Designing a minibinder against arsenate reductase

The target was arsenate reductase from Snodgrassella, or possibly one domain of it. The binding site combined helical surface with neighboring loops and offered a mixture of charged, polar and hydrophobic side chains.

Target sequence: MSIRIYGISQCNTVKKARQWLIEQHISAEFIDLKKIPPTITDLQHWLTQIPKETLINSKGTTWRKLSADEKLNALSSNEAAINLMMNQPSVIKRPILVNNQRVLVGFDAQQYTEFLA

Starting binder, 94 residues: NEELEELARAVLRFFRIQYREARREYRSRDGRNRRRQEKFRRFQREYREPRRRFRRLERAGTLTQEDIRRMIERLQKALDELQAALDDDDDDNQ

Backbone model:
Amino acid sequence: MSIRIYGISQCNTVKKARQWLIEQHISAEFIDLKKIPPTITDLQHWLTQIPKETLINSKGTTWRKLSADEKLNALSSNEAAINLMMNQPSVIKRPILVNNQRVLVGFDAQQYTEFLA
Amino acid sequence: NEELEELARAVLRFFRIQYREARREYRSRDGRNRRRQEKFRRFQREYREPRRRFRRLERAGTLTQEDIRRMIERLQKALDELQAALDDDDDDNQ
């Protein structure tokens, strides 16, 4: 089984998640969202399990710099959210952990333990 | 307009999710910061006003896109104030 972790290598939460996986002796492929932007198929799949309102990262400057109209558009449909996330991957909440089609967003050691059990 | 109503619900849901995630992070780091507790309560009050206004406009059938834009502006300001309080108490990069 291949485990994939998506994120941005400089993000502290992603670093914590990757270090936790190493300490647990869990092999996972890291995919850097800035080098390999997610495909429409990837984002559609993630959105079947994670609503766009959860998947969008509100803490970063990318979201905060959007105008109210741009924020409104991004929340209006999954298609609009996907367009934002493909064009500006830093708006995607990270890390994204994928195991056998199952998708988890963010890092919490207890959640990772349960998800990977 | 049903599309506008669904959009307003999506906006309210988005900001509620951001609040809940901030509250979880706060509890995992420091559960007893009174200043942060007051900021969380302030956000809850700021969230209630746009929600009540939305319900009134929905019942009257008078909701506009400008109403939703103002909701976003108000809720984003409240969220920024909450995030600033969290950043003041956490100097490491997150």

The binder's first helix faced the target's E53, S58, W63 and L75, while its third helix ran past the target's A68, K71 and L72. All structures and binding effects here were computed rather than measured, and they could be mistaken. Each design was made from the running best, initially the starting binder, and compared with it.

The first design combined F14L and I17L in the first helix. F14 had rested against the target's E53, I56, S58, W63 and L75, and I17 against E53. All told, the variant was predicted to bind much more weakly. L14 kept the same partners, while L17 moved to the target's T54. Leucine may have filled the space less well than an aromatic ring, though either replacement could have been responsible.

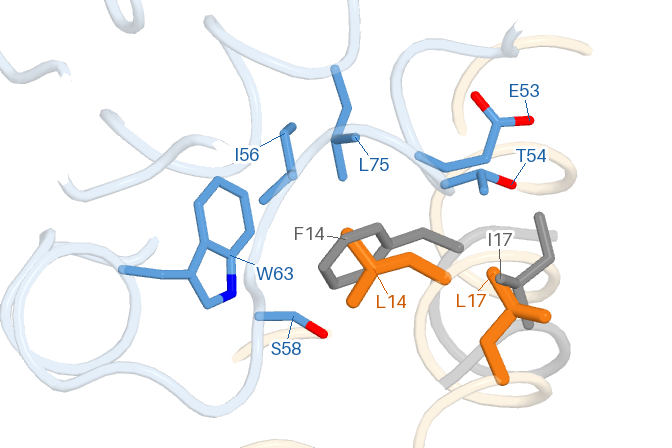
F14L and I17L near target E53, T54, S58 and W63, with old side chains gray, new ones orange and target residues blue. The close-ups each come from a single predicted structure, whose polar contacts are dashed; the description keeps to bonds found in a majority of the models.

Next came A10F and Q94K. A10, in the first helix, had grazed the target's E53 and L75, while Q94, at the end of the tail, had no lasting contact. The predicted binding verdict was much worse. F10 lay against target E53, which the binder's I17 no longer touched, and K94 found no steady partner. The bulky ring may have crowded this part of the interface.

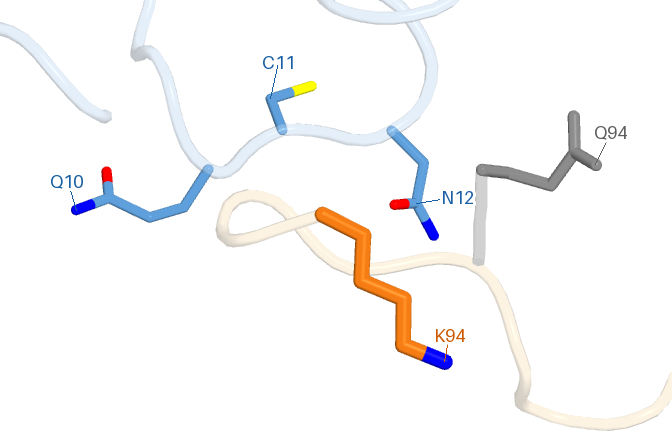
Q94K near target Q10, C11 and N12, with the old binder laid onto the new pose.

Q76L was paired with N93T. Q76, in the third helix, had hydrogen-bonded to the target's W63 and leaned on K71, whereas N93 in the tail had no regular partner. This form was expected to grip less tightly. L76 still met target K71 but could not make the hydrogen bond, and T93 only brushed target C11. Losing a polar contact probably mattered, as may the binder's reduced packing against target L72 and L75.

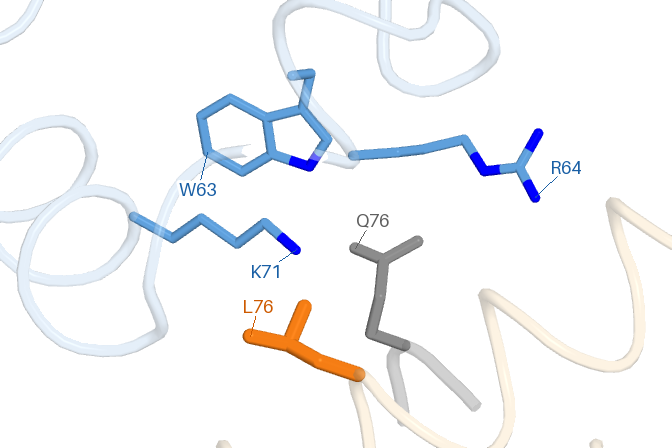
Q76L with target W63, R64 and K71.

The following design carried Q65E and Q94Y. Q65, in the third helix, had touched the target's L72, and Q94 had been free. Overall, the variant was predicted to bind about as well as the running best, which stayed in place. E65 still touched target L72 and Y94 remained unengaged. Glutamate closely resembles glutamine in shape, which may have been enough here.

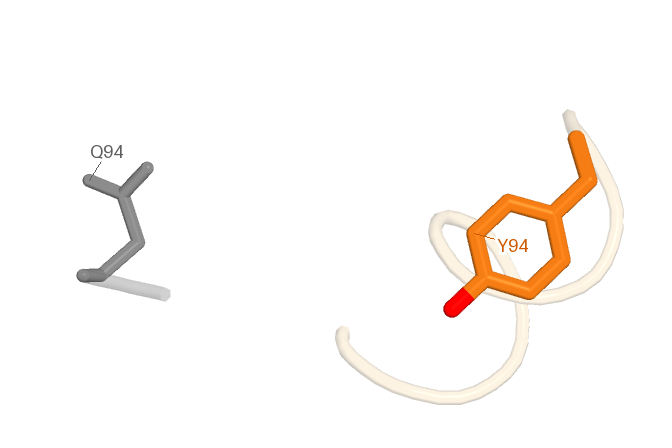
Q94Y, with the old binder laid onto the new pose and no target residue close enough to draw.

L7E and I68H altered the first and third helices together. L7 had packed against the target's L72, L75 and S76, and I68 against L72. The computed verdict was a large loss of binding. The binder shifted, and both new residues touched only target L72. Charged or polar groups were probably poor covers for this leucine patch, where burial would cost them their contacts with water.

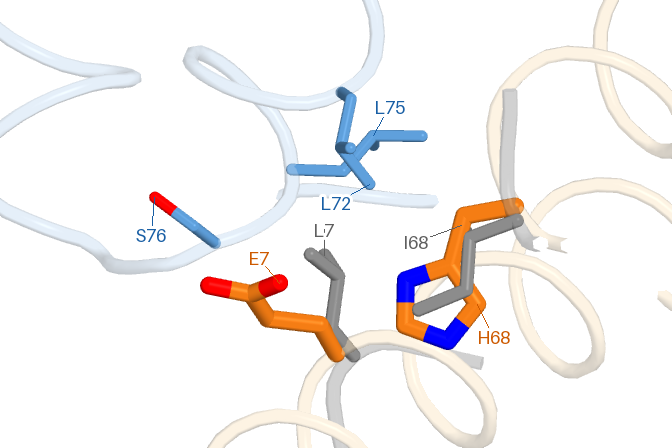
L7E and I68H with target L72, L75 and S76.

F14R came with R69I. F14 had occupied the space beside the target's I56, W63 and L75, and R69, in the third helix, had touched A68. The modelled grip was far looser. No reliable binding position emerged, so new contacts could not be read. Placing a charge among hydrophobic side chains was a plausible cause, although R69I could have contributed.

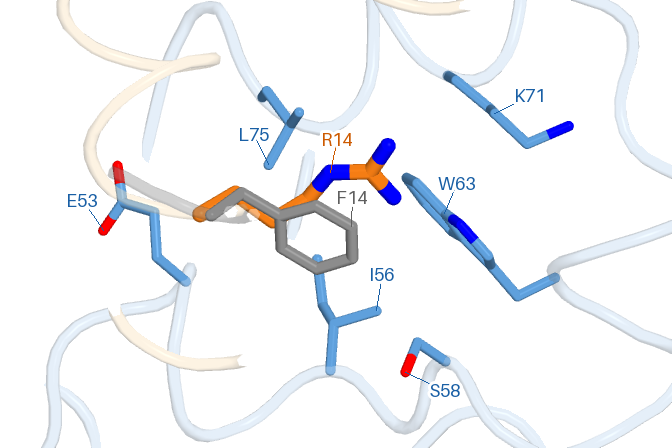
F14R near target E53, I56, W63 and L75, with the variant laid onto the earlier design's pose.

Another design joined Q76F to Q94N, replacing the hydrogen-bond partner of the target's W63 and the free tail residue. Taken together, these were predicted to weaken binding. F76 lay against target K71 and L72, N94 made a backbone hydrogen bond to target R94, and the binder's Q83 gained contacts with target S58 and R64. These gains apparently failed to offset the lost W63 bond and lost packing by the binder's L7, Q18 and Q65.

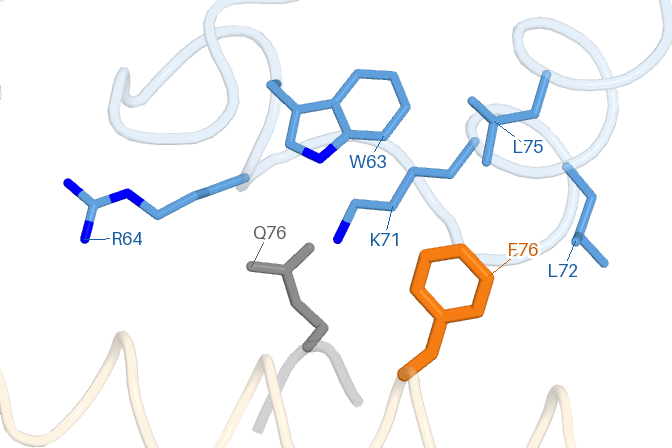
Q76F with target W63, K71, L72 and L75.

R13N and Q76Y followed. R13, in the first helix, had formed a salt bridge with the target's E53, while Q76 had engaged W63 and K71. The predicted verdict was sharply worse, and the binder could not be placed with confidence. Asparagine lacks arginine's charge and reach, and tyrosine is much bulkier than glutamine, so either might have unsettled the interface.

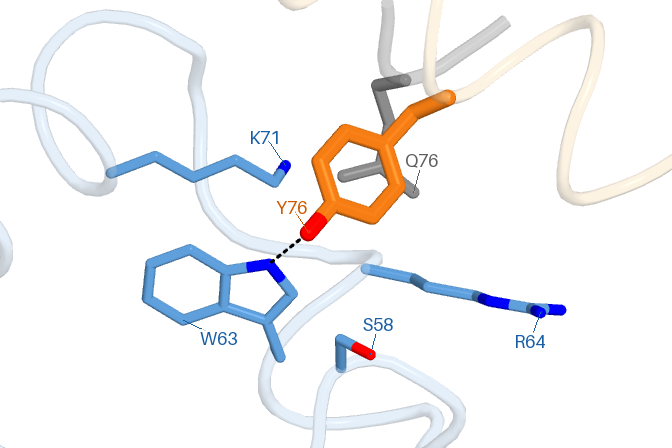
Q76Y with target S58, W63, R64 and K71.

The next pair was V11L and D80Q. V11, in the first helix, had only skimmed the target's L75, and D80, in the third, had skimmed R64. This form was computed to hold on far less tightly. L11 still made little contact and Q80 settled against target R64, while the binder's L7, F14 and E73 each lost a partner. The larger leucine may have disturbed its neighbors, or removing a negative charge near arginine may have been costly.

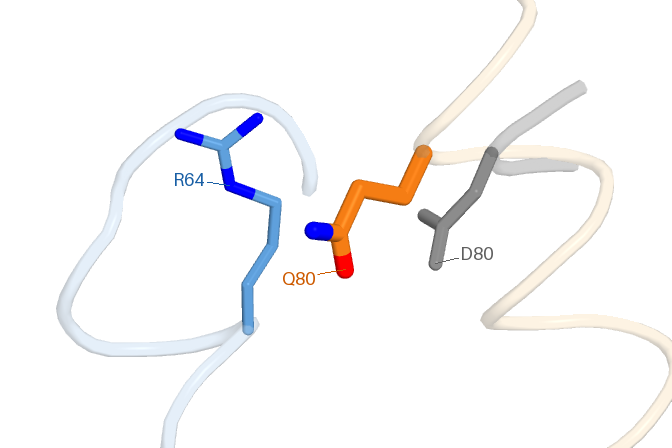
D80Q with target R64.

E73S was combined with Q76F in the third helix. E73 had rested on the target's A68, and Q76 had met W63 and K71. All told, weaker binding was predicted. The binder shifted, S73 scarcely reached target A68, and F76 touched target W63 and K71 without a hydrogen bond. The binder's L7, Q18 and Q65 lost the same contacts as in the earlier Q76F design, suggesting that the ring fitted awkwardly.

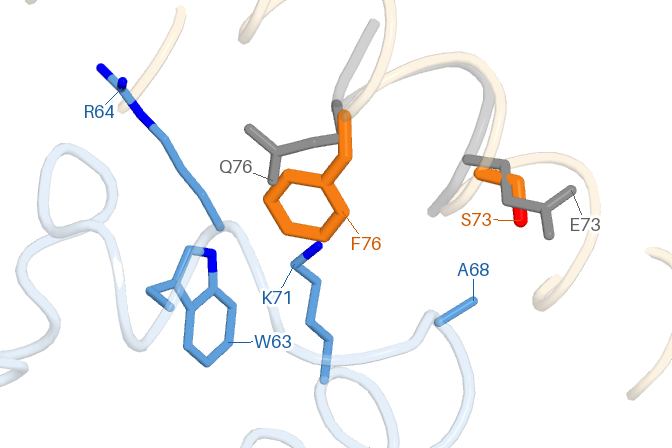
Q76F and E73S with target W63, R64, A68 and K71.

Q18T and Q76D shortened two polar side chains. Q18, in the first helix, had hydrogen-bonded to the target's S58 and the backbone of E53, and Q76 to W63. The computed verdict was essentially steady, and the running best was retained. In a shifted pose, T18 kept only the bond to target S58, while D76 traded the W63 bond for a salt bridge with target K71. That charge pair may have supplied the compensation that leucine and phenylalanine could not.

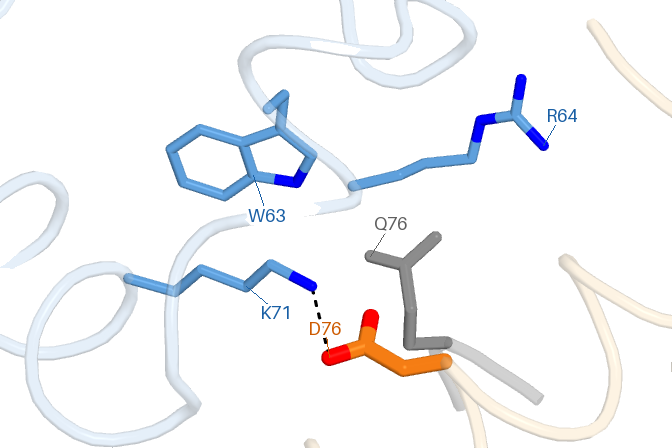
Q76D with target W63, R64 and K71.

Then came I17R with Q76N. I17 had lain against the target's E53, and Q76 against W63 and K71. The variant was expected to grip much less tightly, and no dependable pose was found. Asparagine might have been too short for the hydrogen bond while lacking aspartate's charge, or arginine might have fitted poorly at position 17, but there were no contacts to settle the question.

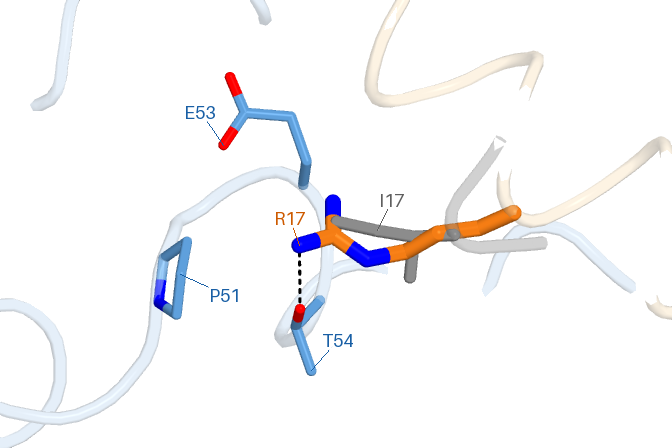
I17R with target P51, E53 and T54.

F14Y and E73L were tried together. F14 had touched the target's E53, I56, S58, W63 and L75, and E73 had touched A68. Overall, the variant was predicted to bind more strongly, and it became the running best, carrying both replacements forward. Y14 kept most of the ring's packing and added hydrogen bonds to target W63 and the S58 backbone, which the binder's Q18 now bonded as well. L73 stayed on target A68. Tyrosine probably suited a hydrophobic pocket with polar edges, and leucine the nonpolar alanine, though their contributions were not separated.

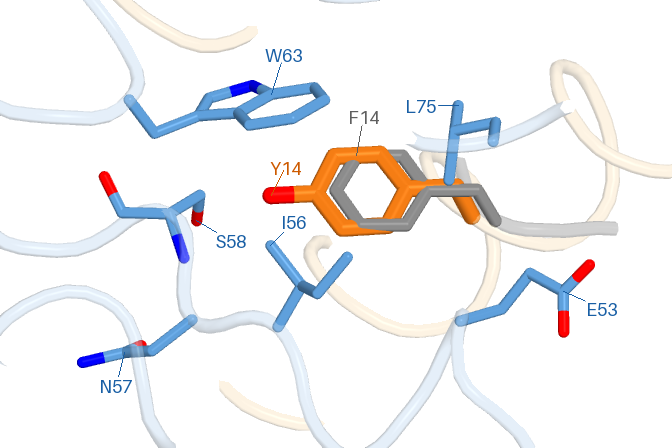
F14Y with target E53, I56, S58, W63 and L75.

On that background came A10S and A84D. A10 had made only glancing contact with the target's E53 and L75, and A84, in the third helix, had no steady partner. The predicted verdict was improved binding, and both replacements passed into the new running best. S10 hydrogen-bonded to target E53 and the L75 backbone, while D84 formed a salt bridge with target R64. Either could have helped, and serine seemed to fit where phenylalanine had been too large.

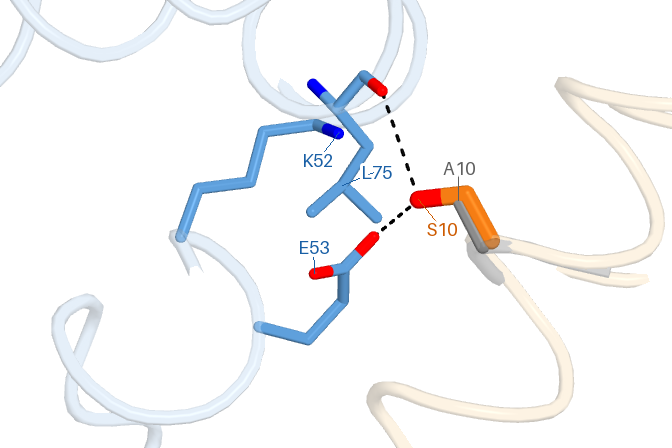
A10S with target K52, E53 and L75.

D80F was next paired with D92A. By now D80 had formed its own salt bridge with the target's R64, while D92 in the tail had no stable contact. The modelled grip was far weaker. F80 touched target R64 without the charge pairing, and A92 remained free. The binder shifted, and its Y14 and Q18 lost hydrogen bonds to the target backbone, suggesting that the disturbance spread across the interface.

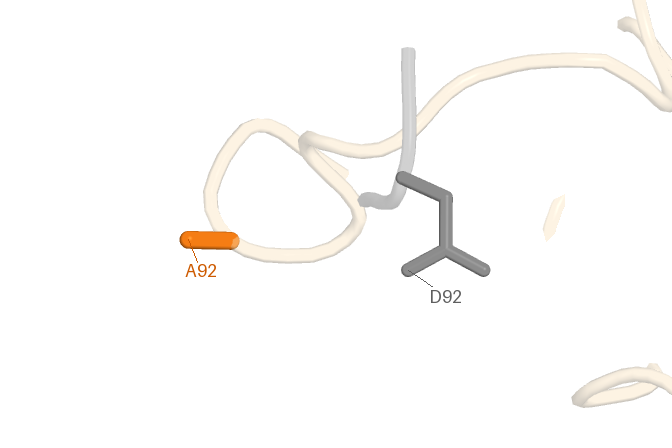
D92A, with the old binder laid onto the new pose and no target residue close enough to draw.

Another design combined D80F with D91L, replacing the partner of the target's R64 and a different unengaged tail residue. All told, it was predicted to bind much more weakly. L91 found no partner, the pose shifted, and the same salt bridge and backbone bonds disappeared. This repetition pointed toward the shared D80F, although both designs also removed a negative charge from the tail.

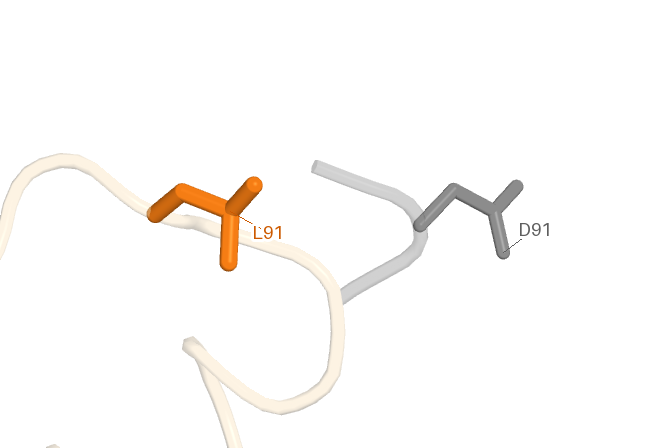
D91L, with the old binder laid onto the new pose and no target residue close enough to draw.

I17A and D80F changed residues that had contacted the target's E53 and R64, respectively. The computed verdict was much worse, with no trustworthy pose. Trimming isoleucine to alanine may have removed useful packing, but D80F had already accompanied large predicted losses, so the cost of I17A remained unclear.

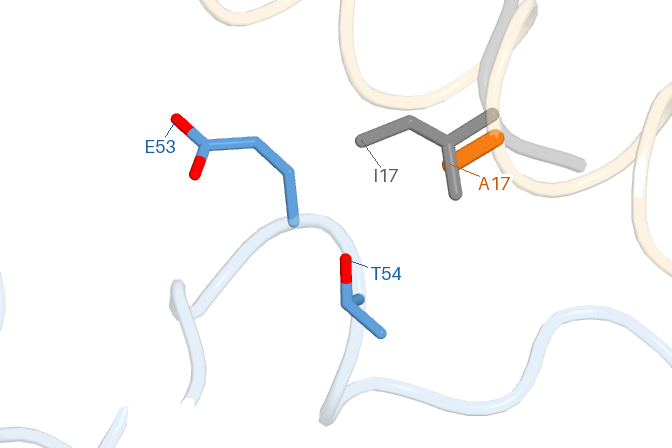
I17A with target E53 and T54.

F43L came with I72L. F43, in the second helix, had no persistent target contact, while I72, in the third, had packed against the target's A68, K71 and L72. This form was predicted to grip less tightly. The binder's L43 stayed off the interface and its L72 kept the same partners, but the pose shifted and its Y14 and Q18 each lost a bond to the target backbone. Altered branching at position 72 or altered packing within the binder might explain the movement.

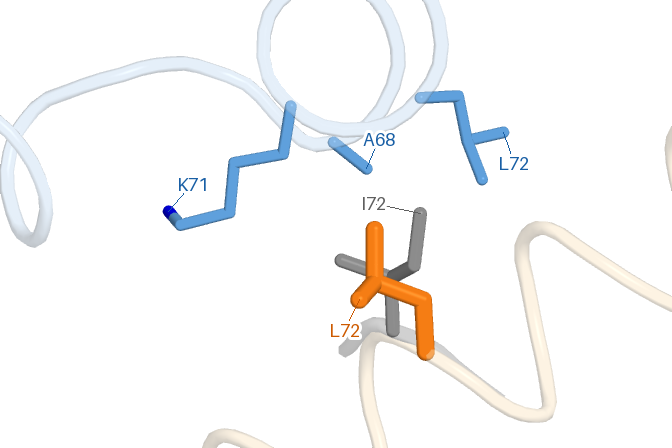
I72L with target A68, K71 and L72.

The best design overall carried A10S, F14Y, E73L and A84D. It had a confidently modelled interface and was predicted to bind more strongly than the starting binder.

Final sequence: NEELEELARSVLRYFRIQYREARREYRSRDGRNRRRQEKFRRFQREYREPRRRFRRLERAGTLTQEDIRRMILRLQKALDELQDALDDDDDDNQ

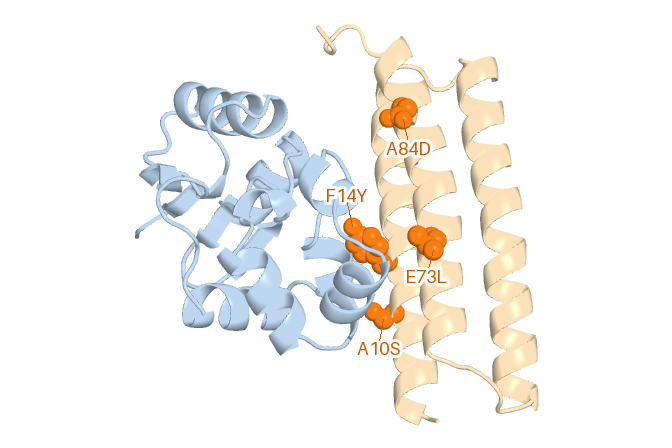
The final complex, with the target pale blue, the binder pale orange and side chains that differ from the start shown as orange spheres.

For this target, the predictions favored hydrophobic packing bordered by well-placed polar groups, with the caution that replacements were always tested in pairs. In the first helix, they favored an aromatic residue at position 14, preferably tyrosine, to pack near target W63 and bond to the target's I56 and S58 backbone. Beside it, the binder's small S10, positive R13 and branched I17 engaged target E53, and its Q18 bonded to target S58. The binder's L7, I68, I72 and L73 supplied nonpolar cover for target A68, L72 and L75.

Position 76 appeared to need a polar partnership, through glutamine with target W63 or aspartate with target K71. Acidic residues at 80 and 84 suited target R64, while the binder's E21 and E25, never varied, paired with target K93 and K59. The predictions argued against bulk at 10, leucine or arginine at 14, polar groups at 7 and 68 together, leucine or aromatic rings at 76, and loss of the negative charge at 80. Replacements in the tail showed no sign of helping.